Nanobody design against a DUF3303 domain-containing protein

The target was a DUF3303 domain-containing protein from Alphaproteobacteria.

Target sequence: MLYHLKYVLYDDKKLAAQEYYKNMTQEERDGEFPEGVTKIARVHNSASGYGYVIVDAESHEKLHGFMMSWAPMCTFPQVEAMIDDEGLLKVI

Starting nanobody, numbered sequentially along the chain: DVQLVESGGGLVQPGGSLRLSCAASGRPVDRYAMGWFRQAPGKEREFVVAISVFGYTIDAVSLEGRFTISRDNAKNTVYLQINSLRPEDTAVYYCASSRSAYFGDRPTEDSFDYWGQGTLVTVSS

Here is the predicted structure of the unmutated complex.
Amino acid sequence: MLYHLKYVLYDDKKLAAQEYYKNMTQEERDGEFPEGVTKIARVHNSASGYGYVIVDAESHEKLHGFMMSWAPMCTFPQVEAMIDDEGLLKVI
Amino acid sequence: DVQLVESGGGLVQPGGSLRLSCAASGRPVDRYAMGWFRQAPGKEREFVVAISVFGYTIDAVSLEGRFTISRDNAKNTVYLQINSLRPEDTAVYYCASSRSAYFGDRPTEDSFDYWGQGTLVTVSS
Repeated sequence: MLYHLKYVLYDDKKLAAQEYYKNMTQEERDGEFPEGVTKIARVHNSASGYGYVIVDAESHEKLHGFMMSWAPMCTFPQVEAMIDDEGLLKVI
Repeated sequence: DVQLVESGGGLVQPGGSLRLSCAASGRPVDRYAMGWFRQAPGKEREFVVAISVFGYTIDAVSLEGRFTISRDNAKNTVYLQINSLRPEDTAVYYCASSRSAYFGDRPTEDSFDYWGQGTLVTVSS
């Protein structure tokens, strides 16, 4: 199931979150997401401390586990269920 | 090479408290999800509590909040604080490390790729 998320870092957590990402090793990047949650795309507005993530999550609970792991650092003011082109063709 | 070594197990009386330690090497404990499991005699290993990279924690609801995970990043060590010990808490307690920084749903054994050898906690009846 595809989800489009907006994240917004807390003002006092922006630099810590950016430092975490900067210091990730390749092994850490490869394992960043747990089983059943796949990052499709992620983009950042670095100066303003927000961005967007498209994930494919096997269940609603797995999506929430991912979001709650980030809860000390950010909010997710937008969480939207999406479908791709193949999925669109099945409902039109 | 990731190694996890638990310590601090022993014999305790009901109603007491105990703190277990898990010394890690090969992985920083603040960059991977870490957890505690336990296995009572004749039972399957069960989830106790876990902590994600940014400090969000999740515990087994059946344990009524008696089990708290924490970490000391300078010592690369994870702790399990067990309060209000009961005879049914008698088990081997295992520290575990995930290759993932985040949780999916509630952690299971399959969420973790490295395990300690365990430390025995015995609660007298």

All structures and binding changes described here were computed from modelled interfaces, and none was measured.

Incorporating Tyr102→Arg in the nanobody's CDR3 was predicted to reduce affinity sharply. In the parent, at this point the starting design, Tyr102 lay against target Glu32, Phe33, Phe66, Ser69 and Trp70 and hydrogen-bonded to Glu32 and Trp70. The mutant could not be placed reliably on the target. The site is largely aromatic and probably accommodates a charged guanidinium group poorly, even with a glutamate nearby.

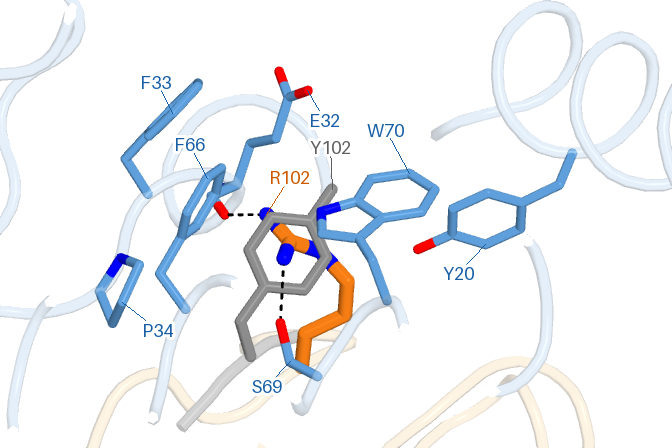
Tyr102→Arg near target Glu32, Phe33, Phe66 and Trp70, with the old side chain in gray, the new one in orange and target residues in blue. Each close-up shows one of several predicted models, with close polar atoms joined by dashes; some don't hold up in repeat predictions, and the text doesn't count them.

The binder bearing Ser100→Asp, also in CDR3, was predicted to engage the target far less tightly than the parent. Ser100 had hydrogen-bonded to the backbone of target Gly31 and rested against Pro34. No dependable pose emerged with aspartate. A carboxylate cannot donate a hydrogen bond to a backbone carbonyl, and target Glu32 and Glu35 in the same stretch may have repelled it.

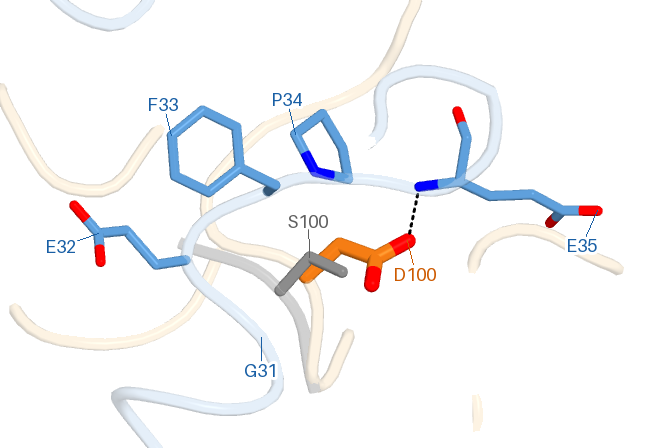
Ser100→Asp beside target Gly31, Glu32, Phe33, Pro34 and Glu35.

For Tyr102→Leu, the computed verdict was neutral, and the parent was kept. Leucine retained contact with target Phe66, Ser69 and Trp70 and reached Pro34, but gave up Phe33, Glu32 and the tyrosine's hydrogen bonds. Elsewhere, binder Ser52 gained a hydrogen bond to the backbone of target Ser69, binder Ala101 formed a main-chain hydrogen bond with target Gly31, and binder Ser100 left Pro34. Taken with the arginine result, this suggested that hydrophobic bulk mattered more at position 102 than the hydroxyl did, although the new bonds may have offset some loss.

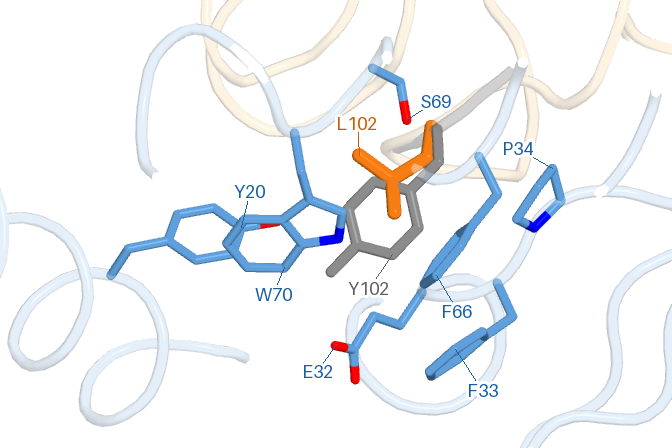
Tyr102→Leu among target Pro34, Phe66, Ser69 and Trp70.

The Asp105→Trp mutant looked like a worse binder than the parent in the model. Asp105, in CDR3, had sat against Glu61 and Lys62 on a target helix, whereas tryptophan touched only Glu61. Binder Arg27 gained a salt bridge to target Glu27, but binder Ser52 and Ser100 lost contact with target Ser69 and Pro34, respectively, and binder Tyr102 lost its hydrogen bond to Glu32. A large ring on this charged surface may have pushed the binder slightly out of position.

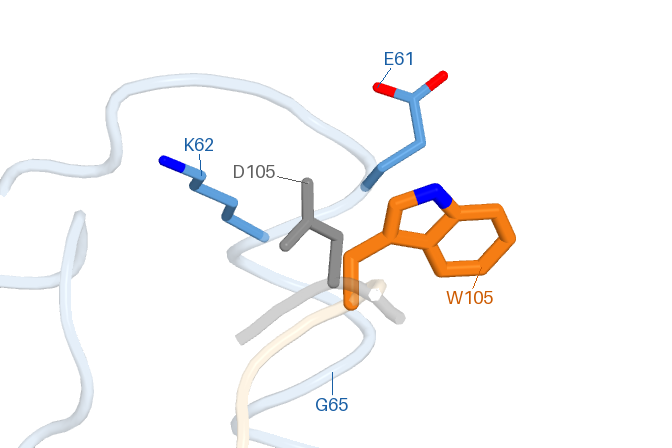
Asp105→Trp next to target Glu61, Lys62 and Gly65.

Introducing Phe54→Val in CDR2 was expected to weaken binding greatly. The phenylalanine had nestled among target Tyr20, Trp70, Pro72 and Met73, a hydrophobic patch formed by helical residues. With valine, the predicted arrangement of the complex was uncertain. Valine is also nonpolar, but it is short and branched and probably could not span the patch as the ring had.

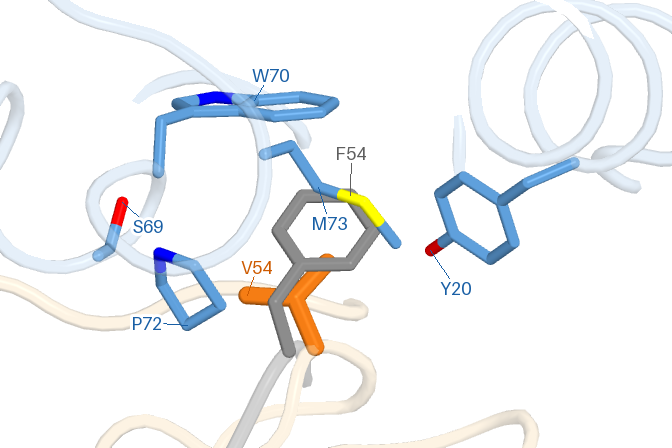
Phe54→Val facing target Tyr20, Trp70, Pro72 and Met73.

With Ser52→Pro in CDR2, the binder was predicted to hold the target much more weakly than the parent did. Ser52 had made only a modest contact with target Ser69, yet the mutant had no well-defined binding mode. Proline restricts the backbone and removes its amide hydrogen, so it may have distorted the loop that presents binder Phe54 and Tyr56.

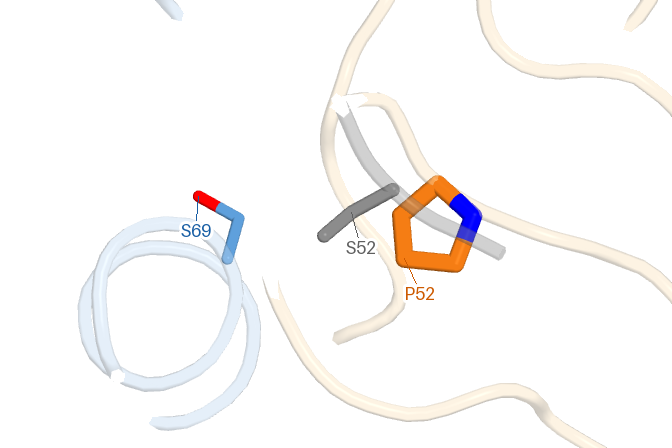
Ser52→Pro opposite target Ser69.

The modelled result for Phe54→Tyr was a large loss. The change added just a hydroxyl to the ring that had lain among target Tyr20, Trp70, Pro72 and Met73, but the complex could no longer be modelled with confidence. The patch may have had neither room nor a partner for a polar tip. Since valine had also fared badly, the site appeared to select for both size and nonpolar character.

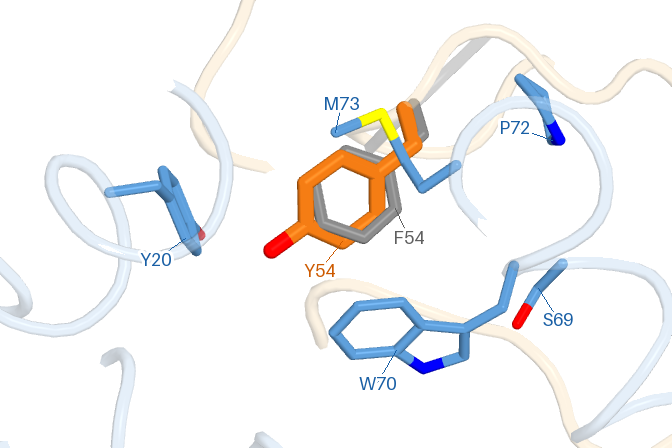
Phe54→Tyr at the patch formed by target Tyr20, Trp70, Pro72 and Met73.

The Ser52→Asp mutant appeared in the prediction to be a far poorer binder than the parent. Where serine had touched target Ser69, aspartate gave no trustworthy pose. Holding a carboxylate against the target helix would probably cost it its surrounding water. Together with the proline result, this suggested a tight spot suited to a small, neutral residue that leaves the loop's shape alone.

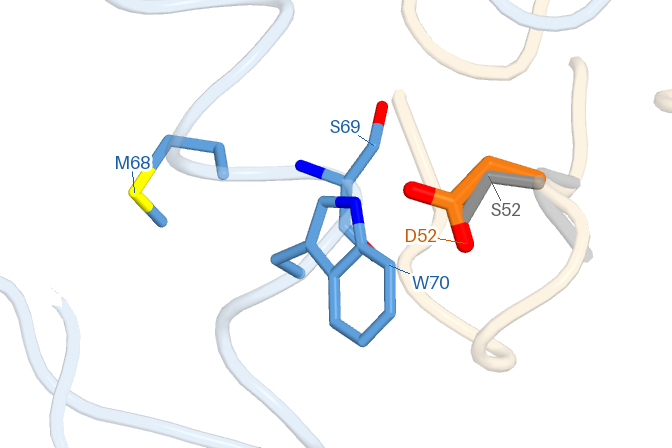
Ser52→Asp laid onto the parent's pose, near target Met68, Ser69 and Trp70.

Incorporating Arg27→Lys in CDR1 was predicted to lower affinity. Arg27 had only grazed target Glu27, and the lysine mutant did not settle into a reliable position on the target. The positive charge was preserved, and so slight a contact did not explain the loss.

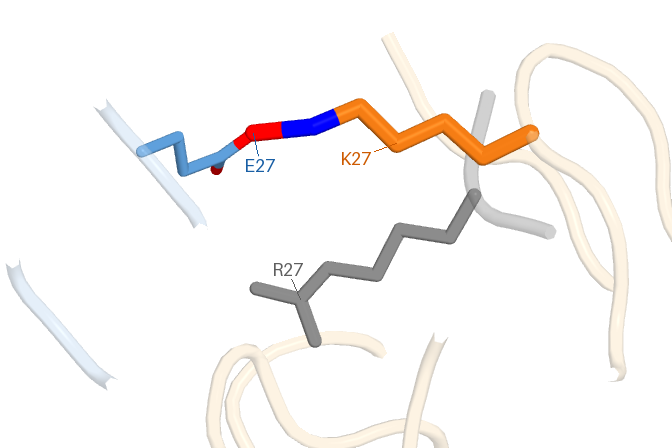
Arg27→Lys near target Glu27.

The binder carrying Tyr56→Phe in CDR2 was modelled as engaging the target less tightly than the parent. Tyr56 had lain along target Met68, Ser69 and Pro72, while the mutant's placement was uncertain. The hydroxyl had no hydrogen bond to the target, so the contacts left the result unexplained. It may have helped by facing solvent or by supporting the binder's own loop.

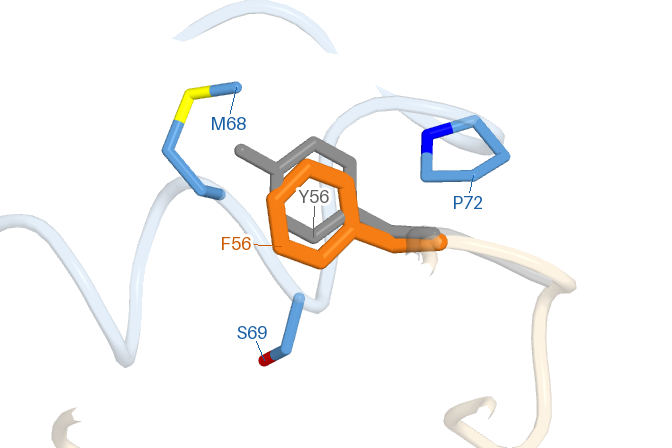
Tyr56→Phe alongside target Met68, Ser69 and Pro72.

Ala101→Glu, in CDR3, received a predicted verdict of loss. The alanine had been in marginal contact with target Tyr20, Gly31 and Glu32, and the glutamate mutant yielded no convincing complex. A longer, negative side chain here would have approached target Glu28 and Glu32, so crowding and charge repulsion were both plausible causes.

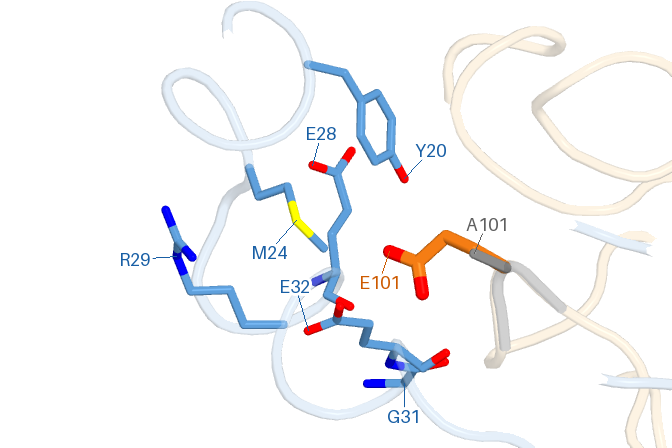
Ala101→Glu near target Tyr20, Glu28, Gly31 and Glu32.

The Arg31→Thr mutant, altered in CDR1, looked computationally like a much worse binder than the parent. Arg31 had leaned on target Tyr20 and Glu28, formed a salt bridge with Glu28 and hydrogen-bonded to the backbone of Tyr20 and Asn23. No reliable pose was found with threonine, which was probably too short to reach across these helical residues.

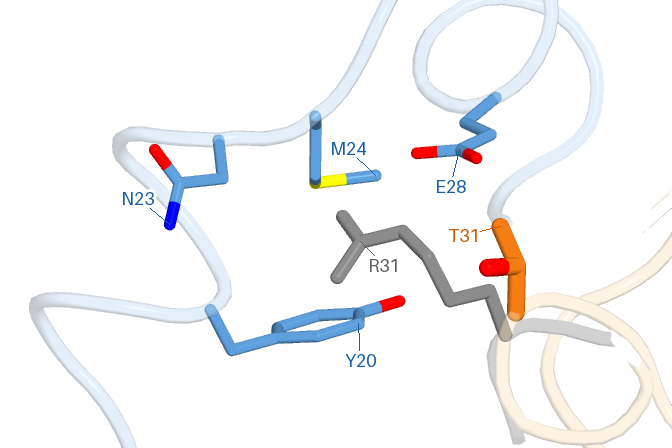
Arg31→Thr laid onto the parent's pose, with target Tyr20, Asn23 and Glu28.

Introducing Arg99→Pro in CDR3 was predicted to boost affinity, and this mutant became the parent. Arg99 had brushed target Asp30 and Gly31, and proline kept only a faint contact with Gly31. No new interaction accounted for the gain. One possibility was that proline stiffened CDR3 in a shape that suited the residues following it.

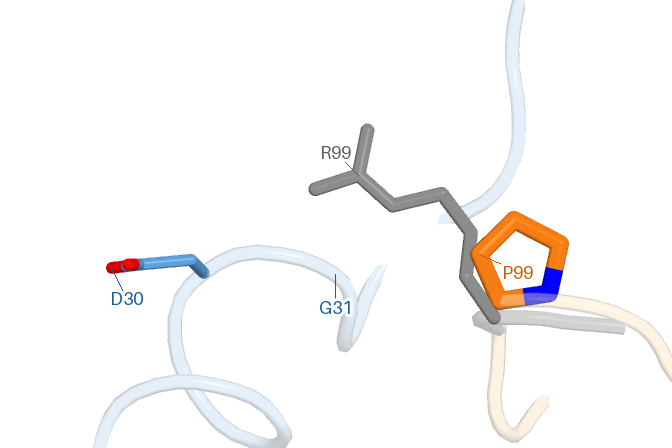
Arg99→Pro beside target Asp30 and Gly31.

The binder bearing Ser100→Asn was predicted to engage the target more tightly than the Pro99 parent, and the change was carried forward. Like serine, asparagine hydrogen-bonded to the backbone of target Gly31 and touched Pro34. It also bonded to the backbone of Phe33, and binder Ala101 settled against target Glu32. The longer, neutral amide seemed well matched to the exposed main chain where the target helix gives way to a loop. Aspartate, similar in shape, had fared very badly in the starting design, which pointed to the importance of a hydrogen-bond donor without negative charge.

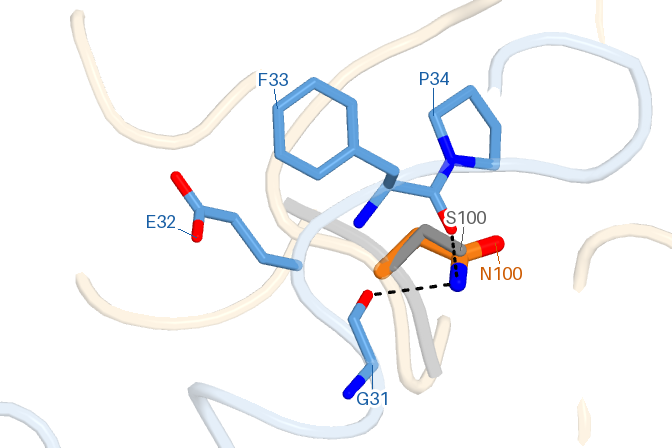
Ser100→Asn along target Gly31, Glu32, Phe33 and Pro34.

For Arg31→His, the computed verdict was a gain, and the new parent carried His31, Pro99 and Asn100. Histidine stayed against target Tyr20 and Glu28 and hydrogen-bonded to Glu28, while the arginine's salt bridge and its bonds to the backbone of Tyr20 and Asn23 disappeared. Those interactions were therefore dispensable in the model. A compact ring may have covered the same surface with less flexibility to lose, while still offering reach that threonine had lacked.

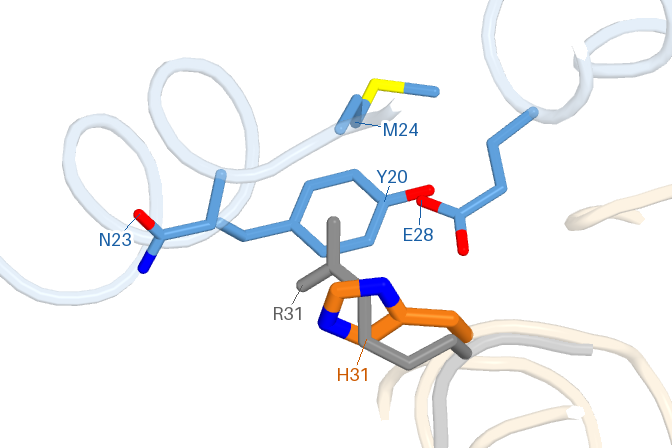
Arg31→His near target Tyr20, Asn23 and Glu28.

The Tyr32→Lys mutant, changed in CDR1, was predicted to be a far worse binder than this parent. Tyr32 had rested against target Glu28, and lysine did the same without forming a salt bridge. The backbone of binder His31 gained a hydrogen bond to target Tyr20. These contacts did not account for so large a drop, though the lost ring may have been supporting the binder's own loops.

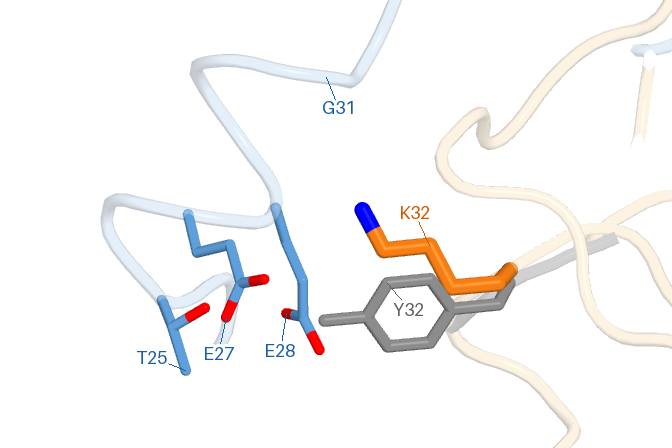
Tyr32→Lys near target Thr25, Glu27, Glu28 and Gly31.

Incorporating Tyr32→Arg was expected to reduce affinity severely. Arginine kept the tyrosine's contact with target Glu28 and added a salt bridge to it. Binder Arg27 also formed a salt bridge with Glu28, touched target Thr25 and hydrogen-bonded to the backbone of Asn23. However, binder His31 lost its hold on Glu28, and binder Asn100 lost its bond to target Gly31. The new charge pairs seemed to come at the expense of better-fitting contacts. Both long, positive replacements suggested that the ring at position 32 was worth more than charge complementarity.

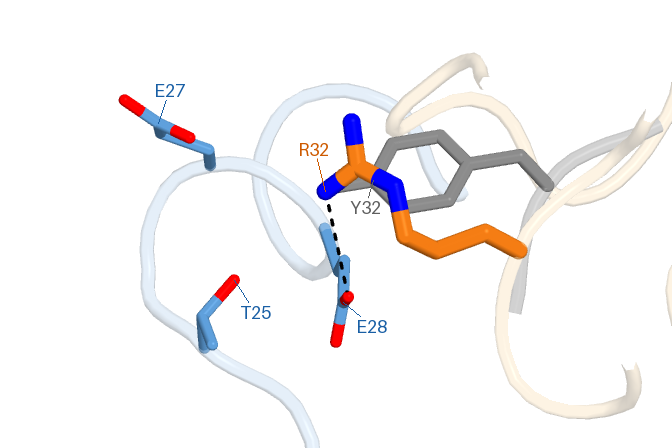
Tyr32→Arg facing target Thr25, Glu27 and Glu28.

The binder with Ile58→Lys in CDR2 was predicted to engage the target far less tightly than the parent. Neither residue made a lasting contact with the target. Even so, binder Asn100 lost its bonds to the backbone of target Gly31 and Phe33 and its contact with Pro34. Binder Ala101 gained a main-chain hydrogen bond with Gly31, and binder Tyr102 touched target Gly65. The effect was presumably indirect, perhaps because isoleucine had helped to hold CDR3 in place.

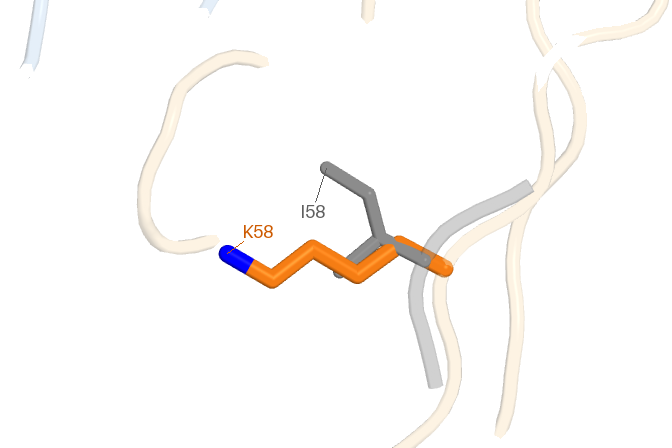
Ile58→Lys, with no target residue close enough to be drawn.

The best design overall combined Arg31→His, Arg99→Pro and Ser100→Asn. It was predicted to bind far better than the starting nanobody, although its modelled interface was only moderately confident.

Final sequence: DVQLVESGGGLVQPGGSLRLSCAASGRPVDHYAMGWFRQAPGKEREFVVAISVFGYTIDAVSLEGRFTISRDNAKNTVYLQINSLRPEDTAVYYCASSPNAYFGDRPTEDSFDYWGQGTLVTVSS

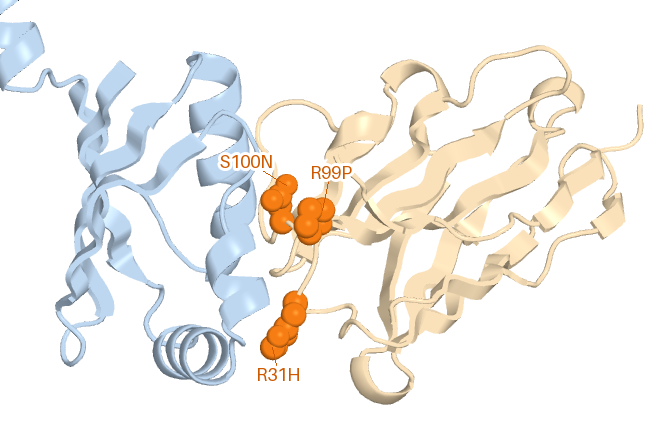
The final complex, with the target in pale blue, the binder in pale orange and the side chains that differ from the start as orange spheres.

Overall, the predictions favored a binder that covered the hydrophobic surface around target Trp70 from both CDR2 and CDR3. Position 54 called for phenylalanine against target Tyr20, Trp70, Pro72 and Met73, flanked by binder Val53 and Tyr56, with serine preferred at 52. Position 102 called for an uncharged side chain with hydrophobic bulk, tyrosine or leucine, against target Phe66, Ser69 and Trp70. Next to it, the backbone of binder Phe103 hydrogen-bonded to target Phe66 and Ser69.

Along the target's Gly31 to Pro34 stretch, the predictions favored a neutral hydrogen-bond donor at binder position 100, with asparagine the best tried, between proline at 99 and a small alanine at 101. At target Glu28 they favored rings, histidine at binder position 31 and tyrosine at 32.

The changes to avoid, according to the model, were acidic residues at binder positions 52, 100 and 101, positive ones at 32, 58 and 102, proline at 52, short side chains at 31 and 54, and tryptophan at 105. Even the conservative Phe54→Tyr, Tyr56→Phe and Arg27→Lys weakened predicted binding. Despite the target's many glutamates, close fit and neutral hydrogen bonds appeared to serve better than added salt bridges.